# Antibody edits against a DUF5666 protein surface

The site on this DUF5666 domain-containing protein from Stygiolobus caldivivus poses a mixed chemical problem. Tyrosines and aliphatic side chains lie among amides and charges, so a binder must cover nonpolar surface without stranding polar groups. All structures and binding effects here were computed and would need testing by experiment.

Target sequence: MFTDKNPLNISENPLPSSNAEPQVKISGRLDKKTGILELDIVSVSTCIIQNVVVTDGNATAYVSNLNSKVINTGTNKITGKVYLVFNNPQCTVQIYTDKGVFMGTVQVILSKK

Starting antibody Fv: VH: QVQLVQSGAEVKKPGESVKVSCKASGYTSYNGLIHWVRQAPGQGLEWMGWIFILYGDTQYNEKFKGRVTITADKSTSTAYMELSSLRSEDTAVYYCARQDKSGYYWGQGTTVTVSS VL: DIQMTQSPSSLSASVGDRVTITCKASQNIFNFLAWYQQKPGKAPKLLISSASKLQSGVPSRFSGSGSGTDFTLTISSLQPEDFATYFCQQKLILPYTFGQGTKVEIK

Backbone model:
Amino acid sequence: MFTDKNPLNISENPLPSSNAEPQVKISGRLDKKTGILELDIVSVSTCIIQNVVVTDGNATAYVSNLNSKVINTGTNKITGKVYLVFNNPQCTVQIYTDKGVFMGTVQVILSKK
Amino acid sequence: QVQLVQSGAEVKKPGESVKVSCKASGYTSYNGLIHWVRQAPGQGLEWMGWIFILYGDTQYNEKFKGRVTITADKSTSTAYMELSSLRSEDTAVYYCARQDKSGYYWGQGTTVTVSS
Amino acid sequence: DIQMTQSPSSLSASVGDRVTITCKASQNIFNFLAWYQQKPGKAPKLLISSASKLQSGVPSRFSGSGSGTDFTLTISSLQPEDFATYFCQQKLILPYTFGQGTKVEIK
Repeated sequence: MFTDKNPLNISENPLPSSNAEPQVKISGRLDKKTGILELDIVSVSTCIIQNVVVTDGNATAYVSNLNSKVINTGTNKITGKVYLVFNNPQCTVQIYTDKGVFMGTVQVILSKK
Repeated sequence: QVQLVQSGAEVKKPGESVKVSCKASGYTSYNGLIHWVRQAPGQGLEWMGWIFILYGDTQYNEKFKGRVTITADKSTSTAYMELSSLRSEDTAVYYCARQDKSGYYWGQGTTVTVSS
Repeated sequence: DIQMTQSPSSLSASVGDRVTITCKASQNIFNFLAWYQQKPGKAPKLLISSASKLQSGVPSRFSGSGSGTDFTLTISSLQPEDFATYFCQQKLILPYTFGQGTKVEIK
């Protein structure tokens, strides 16, 4: 059931073409026990994060408590907290920036704590 | 089906505090947000903050500068919003709203009147 | 804070009229825009999420459009039960600000 205000038509397709725009490649993991999101981001330019959301196609959650709102050129590790538990083994993350919207896949894990 | 029932109307003096309750009935999981939104007489809506029930984590509108505290009691399925150091401009109807995977549900509202 | 400006602040229309309400954001909010209906003495009701996604149980005469900074709520054929105040809300950046509201009255 899609109950969130986030657009449900956002594609899980790969990042935009490498020929036209700065590319932001995103992967990571979401621990469903703690809500901790860890993102591995490689970017060709500096971007300012405006919002980060995670969706499993049925529901969408916001990401809060980001350790940085800046994606630098090169490799970035960005963490945040997600306030919705997803049961699917994978979710899509969407990062809304001053340079556009970038998408990636995160793996949903269950850690012992 | 989720219903949210809020505590009754309150009349307060400036400088006092008010604590509004919001009890969920029906089946509710901890996997949901409770938002608090207020509406002054003849005015628009103003988002105050939320709590994520499962973790107990909150986010607040900075406008209230630490005057608002949102809590939840999982055992009673009840969320609370406390607003301290009340001013006359805090006179409003205070709503709770639950957001989860199944939908978006509003309480009936609680009128808080602040007058000397 | 992102400012949300609605227009008009009020309007009068006849049953059957097409009604259009606009909402303008002070910066790009993509499609992070919701529309609510509120009748006197009642809590708001979510009509539309994500700028254009009609909520379950909401009549199809309601539609939303727009992206970026300019958004529109349309009622294609106004009905007597549509007397209400309508609010937009952005949900991109905290705090989630509302527009000032548009009161719809029937002539």

Numbering is sequential along each chain. Antibody residues are marked heavy or light, and all others belong to the target. Initially, heavy CDR-H2 gathered around Y83, while the light chain met N51, V53, Y62, Y96 and V101. Each variant was compared with its parent, the best design up to that point.

## 1. Light position 31

With N to D at light position 31, in CDR-L1, the variant was predicted to bind worse. The asparagine had made no lasting contact, and the aspartate variant could not be placed reliably. The added charge may have been unwelcome, but no lost contact explained the result.

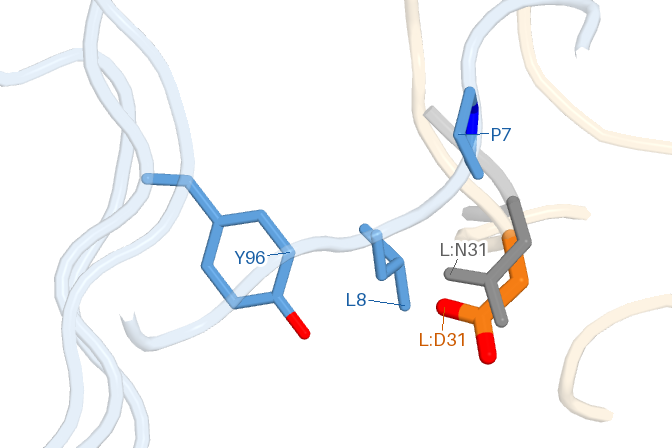
Light N to D at position 31 with target P7, L8 and Y96; close-ups show old side chains in gray, new ones in orange and target residues in blue. These views use one predicted model apiece and draw its polar contacts as dashes; the text counts only contacts that most of the models share.

## 2. Heavy position 54

L to S at heavy position 54, in CDR-H2, gave worse predicted binding. The leucine had only grazed V85, and the variant's binding geometry was uncertain. So marginal a contact offered little explanation.

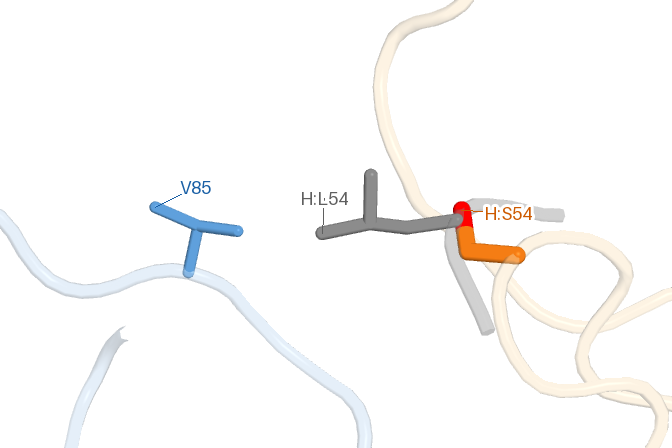
Heavy L to S at position 54 with target V85.

## 3. Light position 92

The variant with L to F at light position 92, in CDR-L3, was predicted to bind far better. Leucine had rested against N51 and formed a backbone hydrogen bond with it. Phenylalanine kept both interactions and also reached Q50 and Y96 as the antibody shifted. Its broad ring probably covered the amides and tyrosine more fully. This variant became the parent.

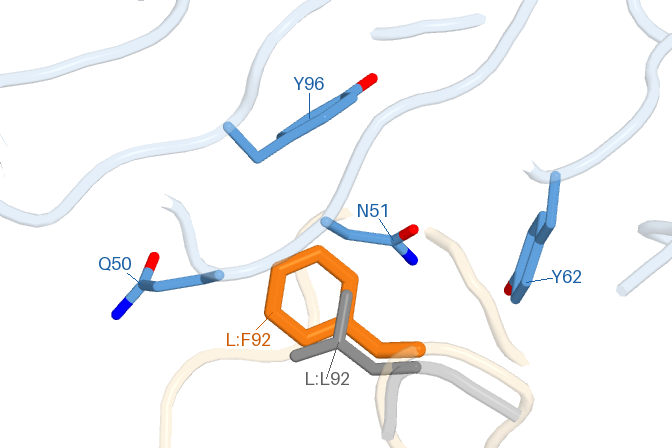
Light L to F at position 92 with target Q50, N51, Y62 and Y96.

## 4. Light positions 32 and 49

Combining F to W at light position 32 with S to H at light position 49 worsened predicted binding. Light F32 had lain against V53, Y62 and Y96. In a shifted complex, tryptophan gained a hydrogen bond to Y96 and kept V53, but lost Y62. The framework histidine brushed D4 and P7, where serine had made no regular contact. Either edit could have been responsible.

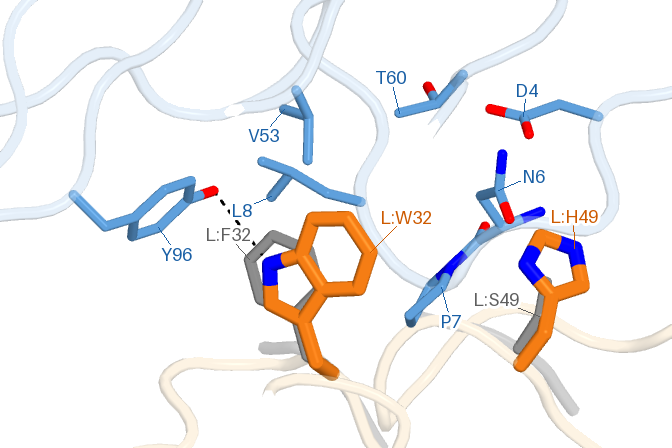
Light F to W at position 32 and S to H at position 49 with target D4, N6, P7, L8, V53, T60 and Y96.

## 5. Heavy position 101 and light position 31

K to Y at heavy position 101, in CDR-H3, together with N to F at light position 31, was predicted to improve binding. Tyrosine traded the lysine's salt bridge with D56 for a hydrogen bond and close contact, while retaining A59 and L84. Light F31 reached N6 and L8, where asparagine had been idle. The antibody moved, and light F32 lost Y62. Added aromatic coverage plausibly outweighed the losses, although neither edit was tested alone. Both were carried forward.

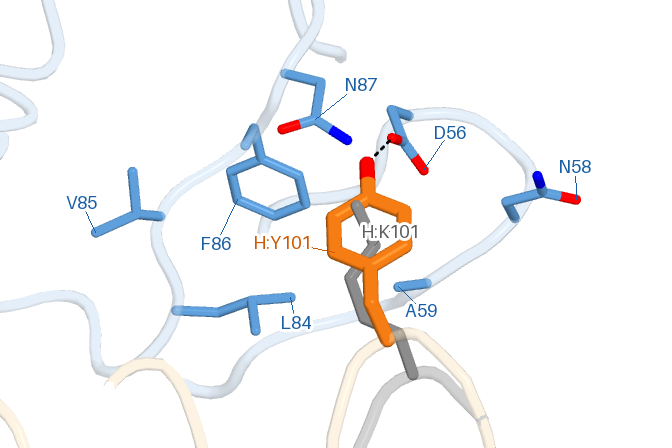
Heavy K to Y at position 101 with target D56, N58, A59, L84, V85, F86 and N87.

## 6. Heavy positions 52 and 55, light positions 30 and 93

This variant combined F to Y at heavy position 52, Y to F at heavy position 55, F to I at light position 30 and I to V at light position 93. It was predicted to bind far worse, with no dependable arrangement on the target.

In the parent, heavy F52 had covered Y83 and L84, light F30 had covered Y96 and V101, and light I93 had skimmed Q50. Heavy Y55 had hydrogen-bonded to the backbone of K32 and G35. Removing its hydroxyl was one plausible cost among several.

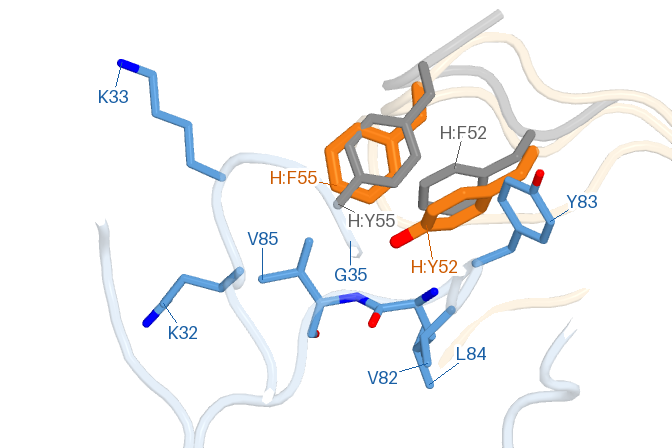
Heavy Y to F at position 55 and F to Y at position 52, overlaid on the parent's pose, with target K32, K33, G35, V82, Y83, L84 and V85.

## 7. Heavy position 31 and light position 32

N to A at heavy position 31, in CDR-H1, and F to E at light position 32 gave far worse predicted binding. No trustworthy complex emerged. Alanine lacked the amide of heavy N31, which had hydrogen-bonded to the V85 backbone, and glutamate put a charge where a ring had met V53 and Y96. Either could have hurt.

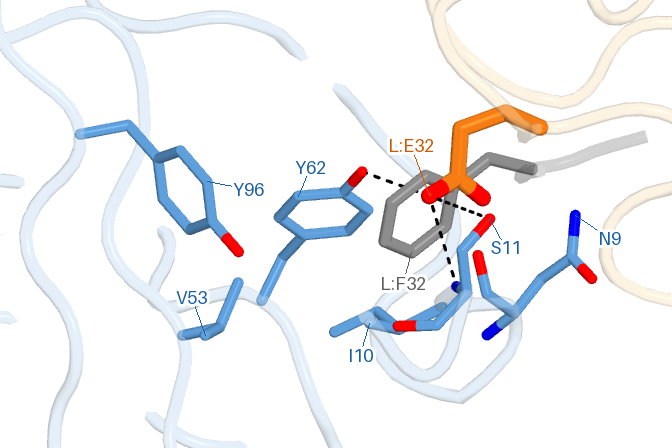
Light F to E at position 32 with target N9, I10, S11, V53, Y62 and Y96.

## 8. Heavy position 52 and light position 92

With F to W at heavy position 52 and F to G at light position 92, binding was predicted to be far worse. The variant's placement was unresolved. Glycine removed the ring spanning Q50, N51 and Y96, while tryptophan may have crowded Y83 and L84. Their effects could not be separated.

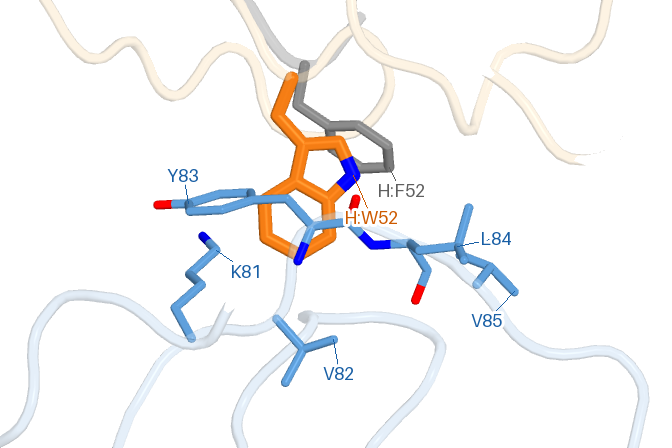
Heavy F to W at position 52, overlaid on the parent's pose, with target K81, V82, Y83, L84 and V85.

## 9. Light position 96

Y to F at light position 96, in CDR-L3, left predicted binding about the same. Both rings lay against Y62, which heavy W50 now also reached. The hydroxyl appeared dispensable, but the edit was not adopted here.

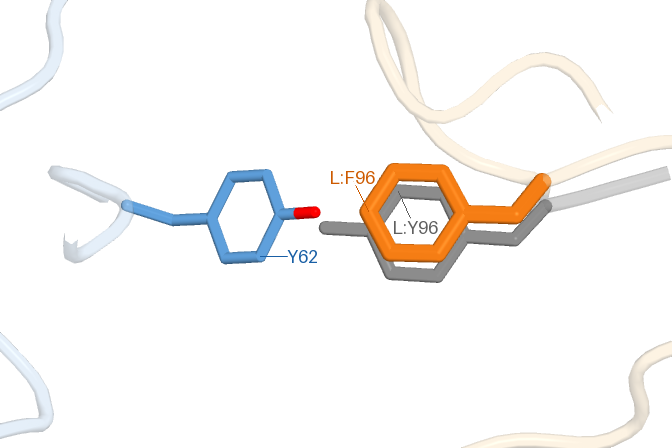
Light Y to F at position 96 with target Y62.

## 10. Heavy positions 99 and 104, light positions 30 and 96

A variant with Q to T at heavy position 99, Y to E at heavy position 104, F to Y at light position 30 and Y to F at light position 96 was predicted to bind better. In CDR-H3, heavy T99 made a new, faint approach to M1 and F2, while position 104 remained unengaged. Light Y30 kept Y96 and V101, and light F96 exchanged Y62 for a glancing contact with M1.

Elsewhere, heavy Y101 reached N58 and light S50 hydrogen-bonded to D4. These indirect gains may have mattered, but no single edit could be credited. All four entered the parent.

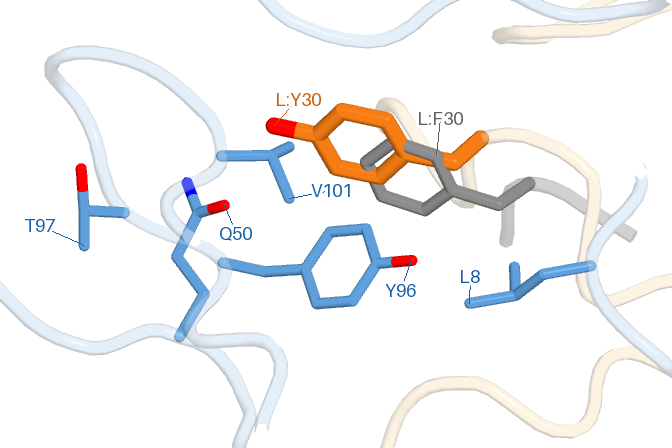
Light F to Y at position 30 with target L8, Q50, Y96, T97 and V101.

## 11. Heavy position 52 and light position 49

Pairing F to W at heavy position 52 with S to H at light position 49 made predicted binding far worse. Tryptophan added V82 to its contacts with Y83 and L84, and heavy N31 gained L84. Histidine leaned on T3 and D4 but lacked the hydrogen bond that serine now made to D4. Heavy Y55 lost its bond to the K32 backbone, and heavy Y101 its close fit against D56. The extra bulk may have displaced better interactions.

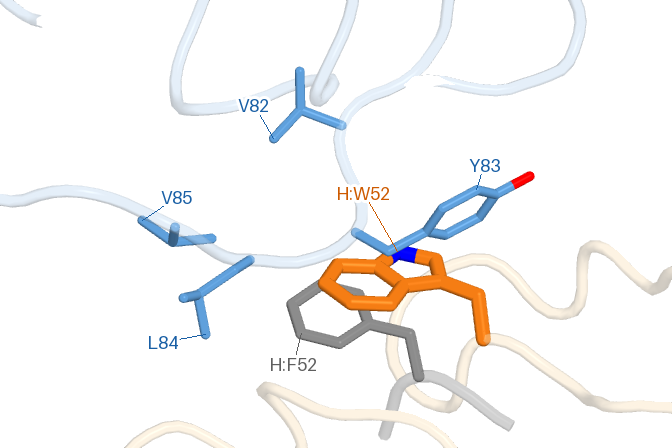
Heavy F to W at position 52 with target V82, Y83, L84 and V85.

## 12. Light position 30

After Y to W at light position 30, predicted binding was essentially unchanged. Tryptophan retained Y96 and V101, reached G100 and hydrogen-bonded to Q50. The position seemed to have room for a larger ring, though the contacts did not explain why nothing was gained. The tyrosine stayed.

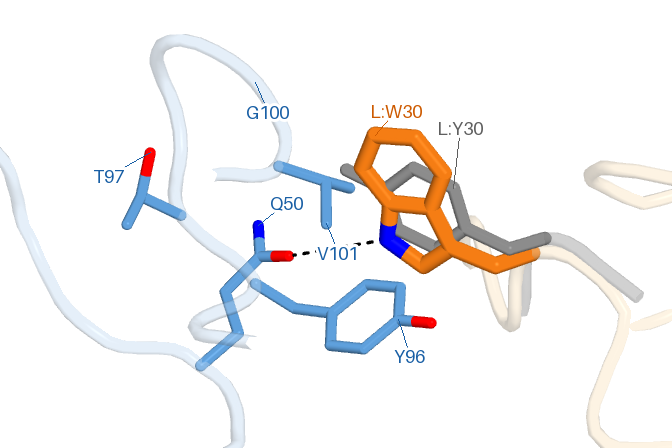
Light Y to W at position 30 with target Q50, Y96, T97, G100 and V101.

## 13. Light position 92

F to N at light position 92 was predicted to bind far worse. Asparagine touched and hydrogen-bonded to N51 but gave up Q50 and Y96. Light Y30 gained a bond to Q50 and lost V101. As with the original leucine, engaging N51 alone appeared a poor substitute for the ring's wider coverage.

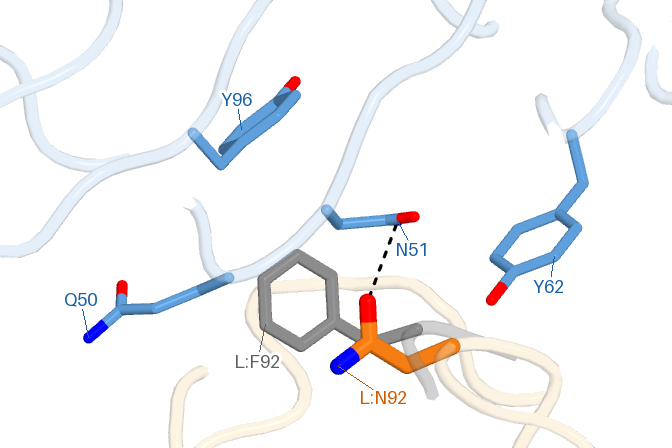
Light F to N at position 92 with target Q50, N51, Y62 and Y96.

## 14. Heavy position 97

The variant with A to L at heavy position 97, at the base of CDR-H3, was predicted to bind about as well as its parent. Neither side chain engaged the target consistently. Heavy D100 gained a backbone hydrogen bond with T3, without evident benefit, and the edit was dropped.

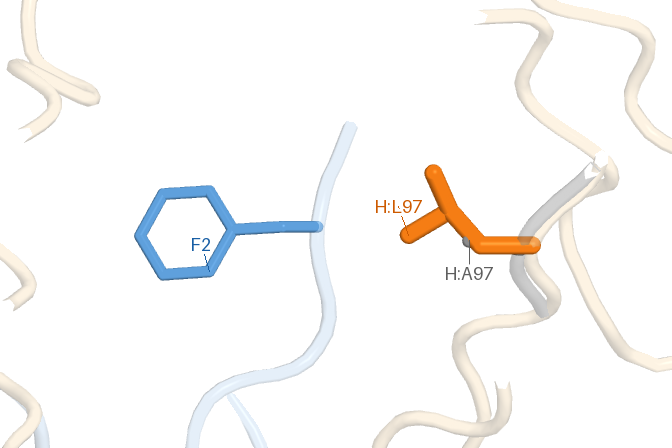
Heavy A to L at position 97 with target F2.

## 15. Heavy positions 52, 55 and 99, light position 30

Together, F to W at heavy position 52, Y to R at heavy position 55, T to V at heavy position 99 and Y to Q at light position 30 gave far worse predicted binding. The variant could not be positioned with confidence. Arginine brought positive charge where tyrosine had met K33 and K81, and glutamine removed the ring covering Y96 and V101. Tryptophan again enlarged the residue beside Y83, while valine replaced a marginal contact with M1 and F2. The cause remained ambiguous.

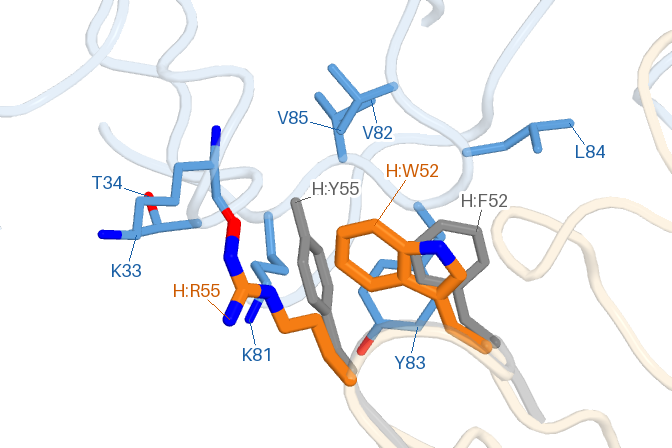
Heavy Y to R at position 55 and F to W at position 52 with target K33, T34, K81, V82, Y83, L84 and V85.

## The resulting design and the target's preferences

Variant 10 was the best overall, with a confidently modelled interface, and was predicted to bind far better than the starting antibody. It carried heavy T99, Y101 and E104 and light Y30, F31, F92 and F96.

Final sequence: VH: QVQLVQSGAEVKKPGESVKVSCKASGYTSYNGLIHWVRQAPGQGLEWMGWIFILYGDTQYNEKFKGRVTITADKSTSTAYMELSSLRSEDTAVYYCARTDYSGEYWGQGTTVTVSS VL: DIQMTQSPSSLSASVGDRVTITCKASQNIYFFLAWYQQKPGKAPKLLISSASKLQSGVPSRFSGSGSGTDFTLTISSLQPEDFATYFCQQKFILPFTFGQGTKVEIK

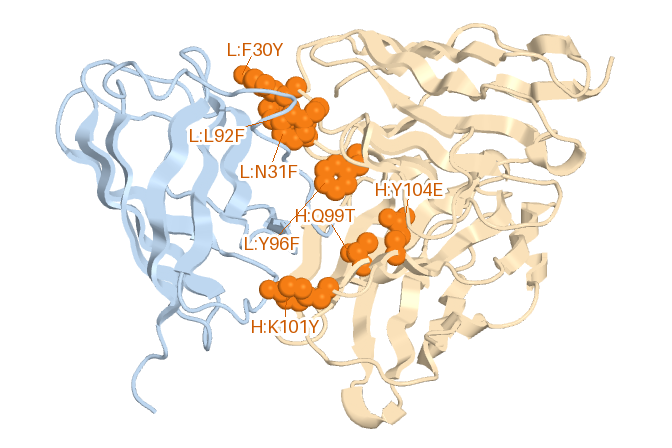
The final complex, with the target in pale blue, the antibody in pale orange and side chains that differ from the start as orange spheres.

The predictions favored aromatic coverage supported by hydrogen bonds. The clearest preference was for phenylalanine at light position 92, spanning Q50, N51 and Y96. Light F32 and a ring at light position 30 also surrounded Y96, with tyrosine and tryptophan comparable at the latter. Heavy Y101, bridging D56 and L84, and light F31, against P7 and L8, were favored as a pair.

Around Y83, the modelled interface rested on heavy W50, F52 and Y55, with heavy D57 forming a salt bridge to K81. The amide of heavy N31 and hydroxyl of heavy Y55 met target backbone, while light S49 and S50 hydrogen-bonded to D4.

The predictions argued against asparagine at light position 92, aspartate at light position 31 and serine at heavy position 54. Tryptophan at heavy position 52, histidine at light position 49 and loss of the ring at light position 30 or 32 appeared only in poorer variants, though always alongside other edits. Extra contacts alone did not ensure better predicted binding, particularly when existing hydrogen bonds were lost.